# Side-chain swaps in a minibinder against a Roseateles diguanylate cyclase domain-containing protein

The target was a diguanylate cyclase domain-containing protein from Roseateles.

Target sequence: MSSTIQPSHHLSLSAHATLSRRRNSEPQAIEIVPDMLSLAGLLNRELGAARRYGTRPAVLLLQVEVRPEAGGMAPRTDQQEELIAALGARLRCRVRSHDVVARVGRARYAVVLQNMARAPLPAVQARLQRALGGPYELQSQLLFASLRMGAALCGPHRCSGLELSQSAELAMEQAAPDTVPTLVADRRRSEDSPPRL

Starting binder sequence: NRYRRILRFFQRIDRFLSRFRSRFNPKNRFLYKSLRYIIQQLEDAIAAEESDDAEYFNDDEDPDFPRLLRNMPRRARRMRREVVR

Here is the predicted structure of the unmutated complex.
């Protein structure tokens, strides 16, 4: 009676989710993955698609920390969950419909930015930092969140979803809260694509 | 567009309130911060439209931000009344 007896159902669901993700009439649903290893698998699929379409996707990783309201009161556990979910919903609407948004565990989000040619990565990061920090109106109360954000883009060499996710995670862990993080790839620069702020 | 009118309203209130920042109590400092963040997000939305990046602000499926915009004018007007006193 375990879910493991449905391997063909798993494949069908995966194909169905992919087709739904590519429709242009509504934003794709936020994908749910339990951990960074599962995210690496998702990134492998997106990197395969990028090779076929000749694109160079970037990944953003965001760790959400719930900030107390003015006056120092700590939010309740249910308010924290509502805020994390509201931030995810806003994120979905602040990236393009064909960009992939995934919730990774409880308080982390990943975004696969499918086409970087039109917007420099640092400008996208800064814009998202401003939009996602708050405010959020939950139960008539205004709340802010704090973000650590890390980004990664494969260089001219091939990289795996694991390498990409690890690079983004390292960048995120080294970032100060509420700042635009430095990309981890050792030769990445934004000189060709200056910020649009 | 739909954001320019709302943005102008909040900018007028911000210009007034900025002169009274030393008189804000902690609640009004927080509300003013909230107003400034909303203004920035509206400016970003307008900038995205000017650069043909309108897909980056599809708030039709973000119920939180439109609700925030509907409710913020009342908060901003109350704050203005409090600082005039």
């Amino acid at each position: 009676m375990s879910s493991t007896i449905q391997p063909s159902h798993h494949l069908s669901l995966s194909a169905h989710a992919t087709l739904s993700r590519r429709r242009n009439s509504e934003p794709q649903a936020i994908e749910i993955v339990p951990d960074m290893l599962s995210l690496a698998g998702l990134l492998n699929r997106e990197l395969g698609a990028a090779r076929r379409y000749g694109t160079r996707p970037a990944v953003l990783l965001l760790q959400v920390e719930v900030r107390p309201e003015a006056g120092g009161m700590a939010p309740r556990t249910d308010q924290q969950e509502e805020l994390i979910a509201a931030l995810g919903a806003r994120l979905r609407c602040r990236v393009r419909s064909h960009d992939v948004v995934a919730r990774v565990g409880r308080a982390r989000y990943a975004v696969v930015l499918q086409n970087m040619a039109r917007a420099p990565l640092p400008a996208v990061q800064a814009r998202l930092q401003r939009a996602l920090g708050g405010p959020y109106e939950l139960q008539s109360q205004l709340l802010f969140a704090s973000l650590r954000m890390g980004a990664a883009l494969c260089g001219p060499h091939r990289c795996s979803g694991l390498e990409l996710s690890q690079s983004a995670e390292l960048a995120m862990e080294q970032a100060a809260p509420d700042t635009v993080p430095t990309l981890v790839a050792d030769r990445r620069r934004s000189e060709d694509s200056p910020p649009r702020l | 567009n739909r954001y320019r009118r709302i943005l102008r309203f909040f900018q007028r209130i911000d210009r007034f309130l900025s002169r009274f920042r030393s008189r804000f109590n902690p609640k009004n400092r927080f509300l003013y911060k909230s107003l400034r963040y909303i203004i920035q997000q509206l400016e970003d939305a307008i900038a995205a439209e000017e650069s043909d990046d309108a897909e980056y602000f599809n708030d039709d499926e973000d119920p939180d931000f439109p609700r925030l915009l509907r409710n913020m004018p009342r908060r901003a007007r109350r704050m203005r009344r409090e600082v005039v006193r």

All structures and effects on binding described here were inferred by computation, not observed in experiments.

## Step 1: Q41F and R67Y

With Q41F in helix 2 and R67Y in helix 3, the binder was predicted to bind far worse than the starting design, which remained the baseline. Binder Gln41 had rested against target Ala131 and hydrogen-bonded to the backbone of target Gly134. Phenylalanine cannot form that bond, and in a shifted pose it lay against target Arg94. Binder Tyr67 made fuller contact with target Glu137 than arginine had, but either swap could have caused the loss.

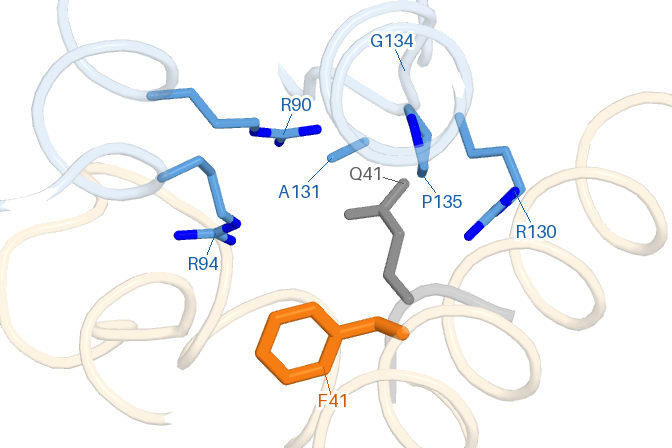
Q41F near target Arg94, Ala131 and Gly134, with the old side chain gray, the new one orange and target residues blue. Each close-up shows one of several predicted models, with close polar atoms joined by dashes; the text goes by what most predictions agree on, which may be fewer bonds.

## Step 2: Q41M and Y56K

Computed binding went down when Q41M was paired with the loop swap Y56K. Methionine kept the contact with target Ala131 but lacked glutamine's hydrogen bond. Binder Tyr56 had packed against target Val95, Arg96 and Arg127, also hydrogen-bonding to Arg96. Lysine found no lasting partner, perhaps because those arginines repelled it. Neither swap was kept.

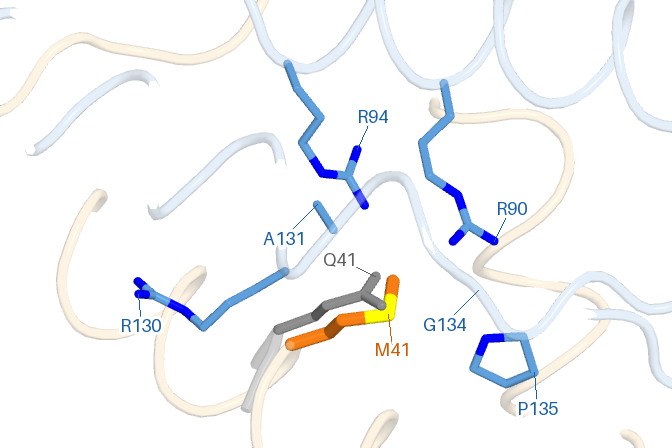
Q41M beside target Ala131 and Gly134.

## Step 3: K33R and E61R

Together, K33R in helix 2 and E61R in the loop were predicted to be neutral, so the baseline stood. Binder Lys33 and Glu61 had each been near a like charge, target Arg67 and Glu26 respectively. In the altered pose both pairings disappeared, but binder Arg33 left target Phe144 and only grazed target Pro181. Reduced repulsion may have balanced lost packing.

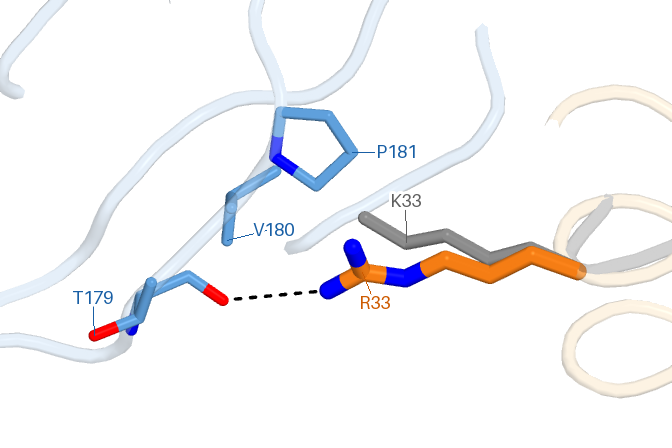
K33R near target Thr179, Val180 and Pro181, with the old binder superimposed on the new pose.

## Step 4: Y37E and D44N

Two helix 2 swaps, Y37E and D44N, brought a large predicted loss and were discarded. In the baseline, binder Tyr37 lay against target Gly134 and Phe144, while binder Asp44 formed a salt bridge with target Arg130. The variant could not be placed reliably, plausibly because it lacked both the aromatic ring and the charge facing that arginine.

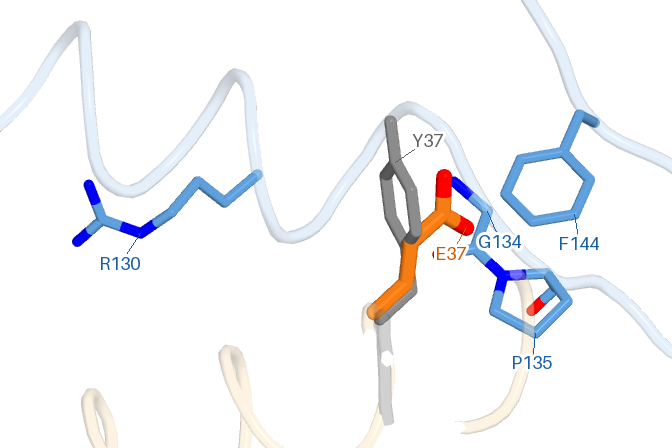
Y37E overlaid on the earlier pose, near target Gly134 and Phe144.

## Step 5: F57Y and D64N

The design with F57Y in the loop and D64N in helix 3 was predicted to bind better and became the baseline. Binder Tyr57 kept the ring's contact with target Arg94 and also reached target Arg127. Binder Asn64 gave up a salt bridge to target Arg90, but retained its hydrogen bond to the target's Glu137 backbone and added packing against that residue and its neighbor Tyr136. Binder Asp62 now paired with target Arg90, which may have made the lost charge affordable. Neither swap could be credited alone.

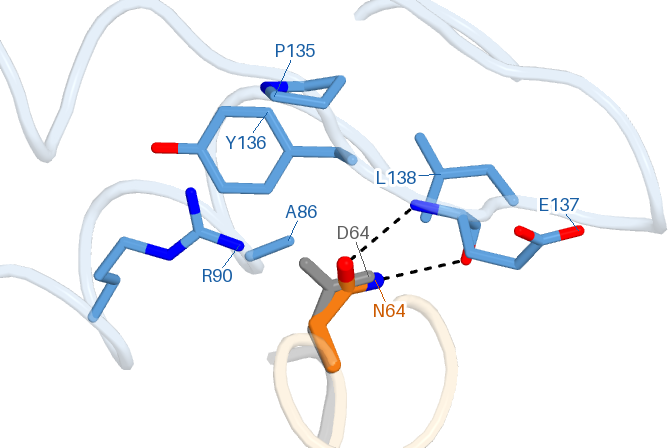
D64N among target Arg90, Tyr136 and Glu137.

## Step 6: F30L and D62E

Adding F30L in helix 2 and D62E in the loop was expected to give a weaker binder, and neither was retained. Leucine still met target Glu69 and Phe144 but missed target Leu142, which the larger ring had reached. Binder Glu62 preserved the salt bridges to target Arg90 and Arg94, yet lost aspartate's packing against target Arg90 and Cys93 as the pose moved. Shape therefore seemed to matter alongside charge.

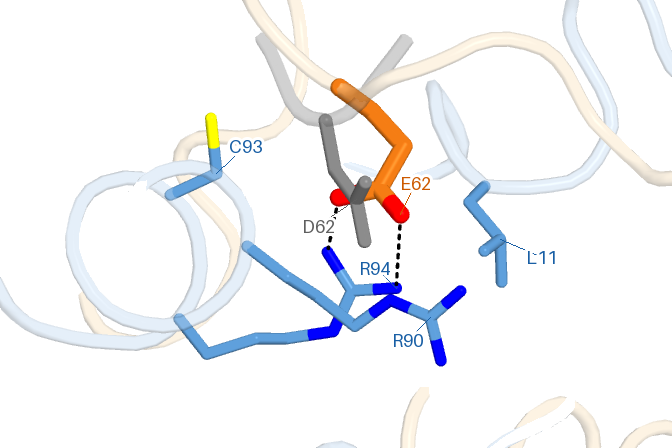
D62E beside target Arg90, Cys93 and Arg94.

## Step 7: Y37E and Y56F

Combining Y37E with Y56F was predicted to be strongly deleterious, leaving the baseline unchanged. Binder Glu37 made no stable contact where tyrosine had covered target Gly134 and Phe144, a surface poorly suited to a carboxylate. In the shifted complex, binder Phe56 still lay against target Arg96 and Arg127, but lost the hydrogen bond to the former and the packing with target Arg94 and Val95.

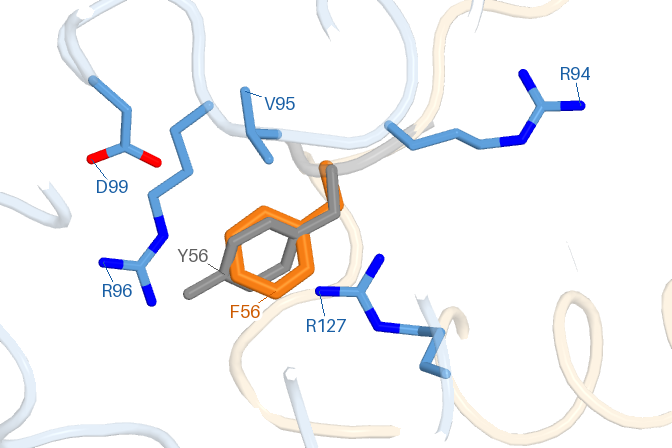
Y56F near target Arg94, Val95, Arg96 and Arg127.

## Step 8: Q41A and F65H

With Q41A and the helix 3 swap F65H, computed binding fell sharply, and both were dropped. No dependable model of the complex emerged. Binder Gln41 had hydrogen-bonded to the target backbone at Ala131 and Gly134, whereas binder Phe65 had only brushed target Arg90 and Arg94. Loss of the glutamine amide would fit steps 1 and 2 as well, although each included a second swap.

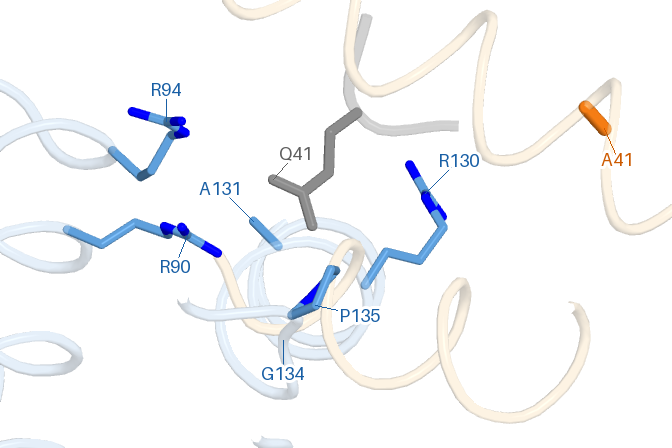
Q41A placed on the earlier pose, beside target Ala131 and Gly134.

## Step 9: D60L and L68V

D60L in the loop and L68V in helix 3 yielded a predicted gain, and both entered the baseline. Binder Leu60 just reached target Arg94, where aspartate had made no lasting contact. Binder Val68 met target Pro135, Tyr136 and Glu137, as leucine had.

These direct contacts explained little, so the benefit may have come from adjustments nearby. Binder Gln41 and the backbone of binder Asp59 gained hydrogen bonds to target Arg94, and Asp59 also bonded backbone to backbone with target Cys93. Meanwhile, binder Tyr56 left target Arg94 and Val95.

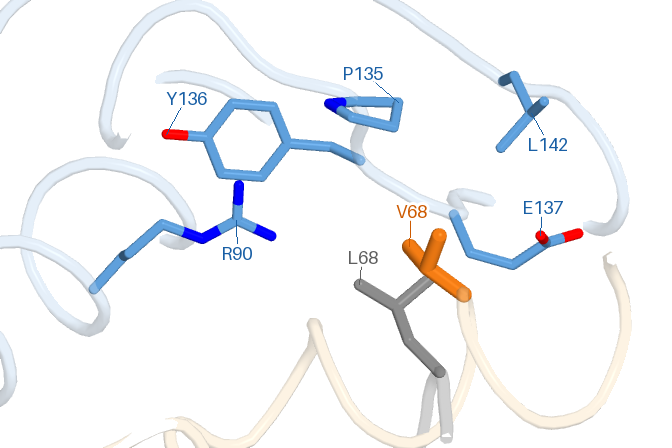
L68V against target Pro135, Tyr136 and Glu137.

## Step 10: E55N and Y56E

The variant carrying the adjacent loop swaps E55N and Y56E was predicted to bind much worse and was set aside. Binder Glu55 had formed a salt bridge with target Arg118 and leaned on target Arg96; asparagine did neither. Binder Tyr56, by now resting on target Ala119 and Val124, gave way to a glutamate that hydrogen-bonded to target Ser97 in a changed pose. That bond apparently could not replace the ion pair and nonpolar packing.

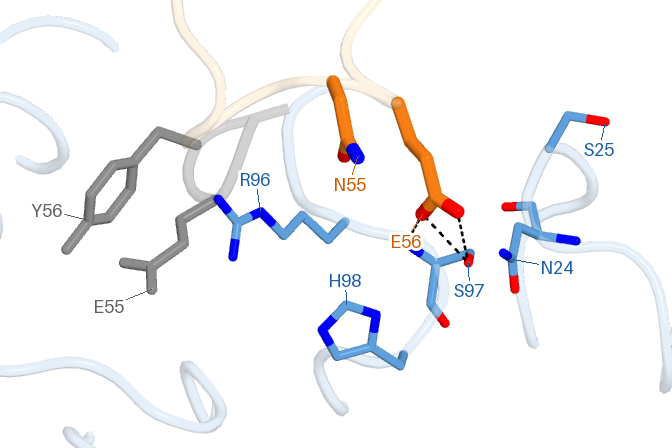
Y56E and E55N near target Arg96, Ser97 and His98, with the old binder superimposed on the new pose.

## Step 11: D52E and D59E

Lengthening two loop acids through D52E and D59E was predicted to be deleterious, so the aspartates stayed. Binder position 52 had no stable partner in either form. Binder Glu59 gained a salt bridge to target Arg94, but the pose moved and the packing and backbone hydrogen bond with target Cys93 disappeared. The close backbone fit may have been worth more than another ion pair.

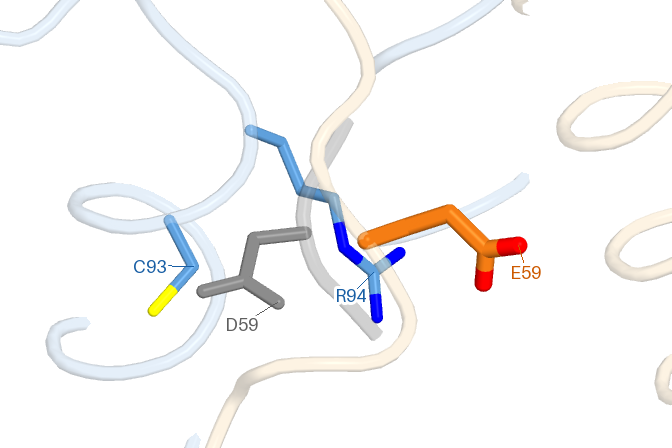
D59E beside target Cys93 and Arg94.

## Step 12: D44V and E55P

With D44V and E55P, the design was expected to be a far weaker binder and was not pursued. Its placement on the target was uncertain. The swaps removed the acids that had paired with target Arg130 and Arg118, a likely cost, and proline may also have restricted the loop's shape.

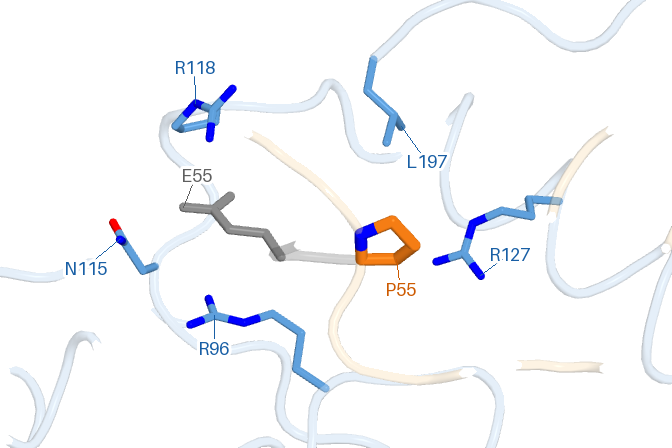
E55P overlaid on the earlier pose, near target Arg96 and Arg118.

## Step 13: E55Q and R67Y

E55Q and R67Y led to a large predicted loss, and the baseline held. Glutamine kept glutamate's size but not the charge that paired with target Arg118, while tyrosine replaced a binder arginine lying against the acidic target Glu137. No reliable pose emerged and the two effects could not be separated, though R67Y had also been part of the steep decline in step 1.

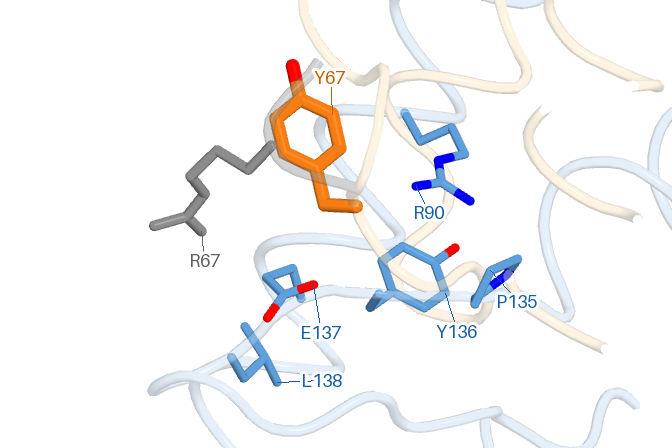
R67Y placed on the earlier pose, near target Tyr136 and Glu137.

## Step 14: I38Q and D62A

After I38Q in helix 2 and D62A in the loop, computed binding went down steeply, so neither was adopted. The complex could not be modelled with confidence. Binder Ile38 had offered a nonpolar surface to target Pro135, which probably suited glutamine less well. Alanine could not reproduce the salt bridges from binder Asp62 to target Arg90 and Arg94.

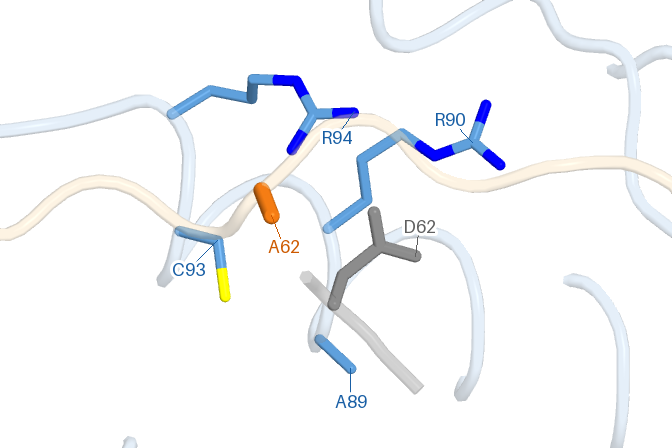
D62A overlaid on the earlier pose, beside target Arg90, Cys93 and Arg94.

## Step 15: F30L and R75E

The binder bearing F30L and the helix 3 swap R75E was predicted to bind worse and did not replace the baseline. As in step 6, its Leu30 missed target Leu142 and the pose moved. Binder Arg75 had formed a salt bridge with target Glu137, bonded to the backbone of target Ser140 and touched target Leu142. Glutamate kept none of these contacts, consistent with repulsion between the two acids.

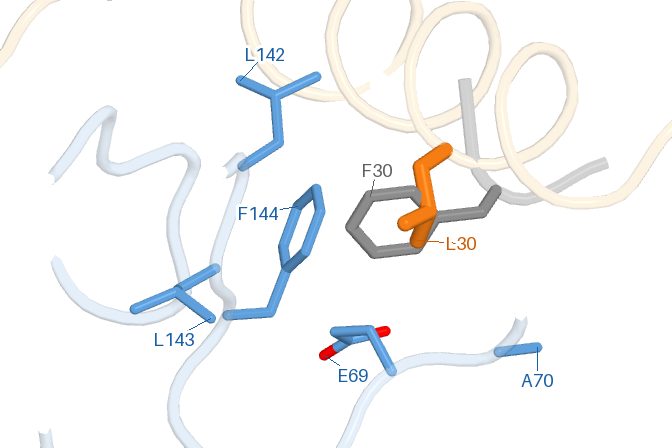
F30L near target Glu69, Leu142 and Phe144.

## Step 16: D44Q and D62E

The pairing of D44Q with D62E was predicted to be strongly deleterious and was not carried forward. The variant had no trustworthy placement on the target. Glutamine lacked the charge with which binder Asp44 had engaged target Arg130, and the longer binder Glu62 may again have fitted poorly against target Cys93. As in steps 4 and 12, an uncharged residue at binder position 44 coincided with a steep decline, though always alongside another swap.

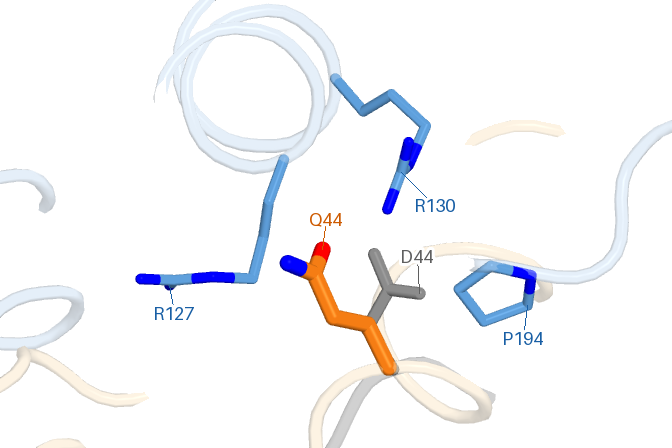
D44Q placed on the earlier pose, near target Arg127 and Arg130.

## Step 17: S34M and M72F

Introducing S34M in helix 2 and M72F in helix 3 produced a predicted loss, and both were left behind. The two larger side chains packed against target Leu142, and binder Met34 retained serine's contacts with target Pro135 and Phe144. However, binder Lys33 lost contact with target Phe144, and binder Asn71 lost its hydrogen bond to target Glu137. The added bulk may have displaced useful neighbors.

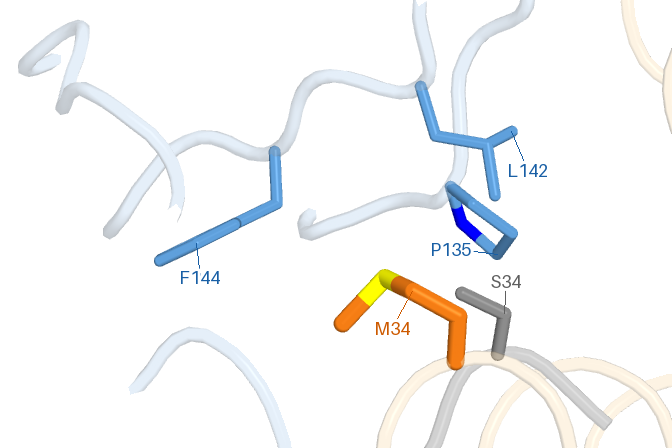
S34M among target Pro135, Leu142 and Phe144.

## Step 18: D44E and D53E

With D44E and the loop swap D53E, computed binding was essentially unchanged, and the baseline remained. Binder Glu44 preserved the salt bridge to target Arg130, suggesting that charge mattered more than length there. Binder Glu53 only skimmed target Arg118, with which aspartate had formed a salt bridge. A new hydrogen bond between that arginine and the backbone of binder Asp52 may have compensated.

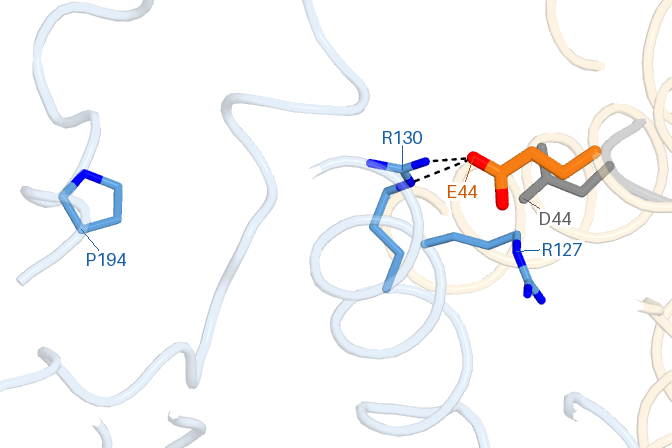
D44E beside target Arg127 and Arg130.

## The design with F57Y, D60L, D64N and L68V

The best design overall was the baseline reached in step 9, carrying F57Y and D64N from step 5 together with D60L and L68V. It was predicted to bind better than the starting design, and its interface was modelled with confidence.

Final binder sequence: NRYRRILRFFQRIDRFLSRFRSRFNPKNRFLYKSLRYIIQQLEDAIAAEESDDAEYYNDLEDPNFPRVLRNMPRRARRMRREVVR

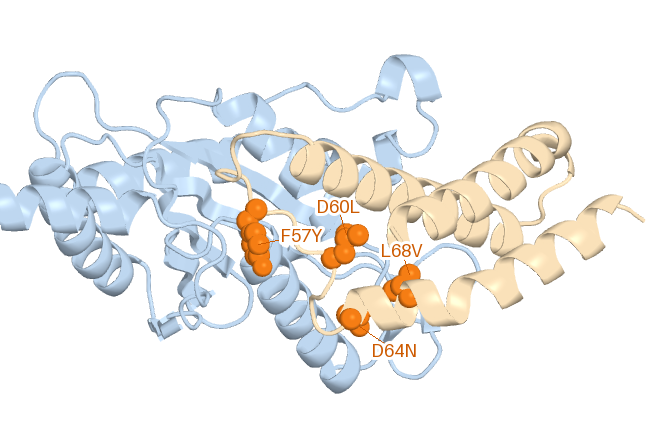
The whole final complex, with the target pale blue, the binder pale orange and the side chains changed by F57Y, D60L, D64N and L68V as orange spheres.

## What the predictions favored

Because the swaps came in pairs, the preference at any one position remained an inference. Along binder helix 2, the predictions favored aromatic rings at positions 30 and 37 against target Phe144, a small residue at 34 and a nonpolar one at 38 over target Pro135. They also favored binder Gln41, whose amide could bond to the target backbone.

The target's arginines appeared to call for acids: binder Asp44 or Glu44 for target Arg130, binder Glu55 for target Arg118, and binder Asp62 for target Arg90 and Arg94. The binder loop fared best with tyrosines at 56 and 57, leucine at 60 and short aspartates at 59 and 62 beside target Cys93. In helix 3, binder Asn64 and Val68 fitted against target Tyr136 and Glu137, while binder Arg67 and Arg75 supplied positive charge near that glutamate.

The changes the predictions argued against were removing the binder's charge at 44, 55 or 62, replacing its Gln41, putting charged residues in place of its Tyr37 or Tyr56, and reversing the charge at 75. Extra length or bulk that disturbed neighboring contacts was also disfavored, even when it added a contact of its own.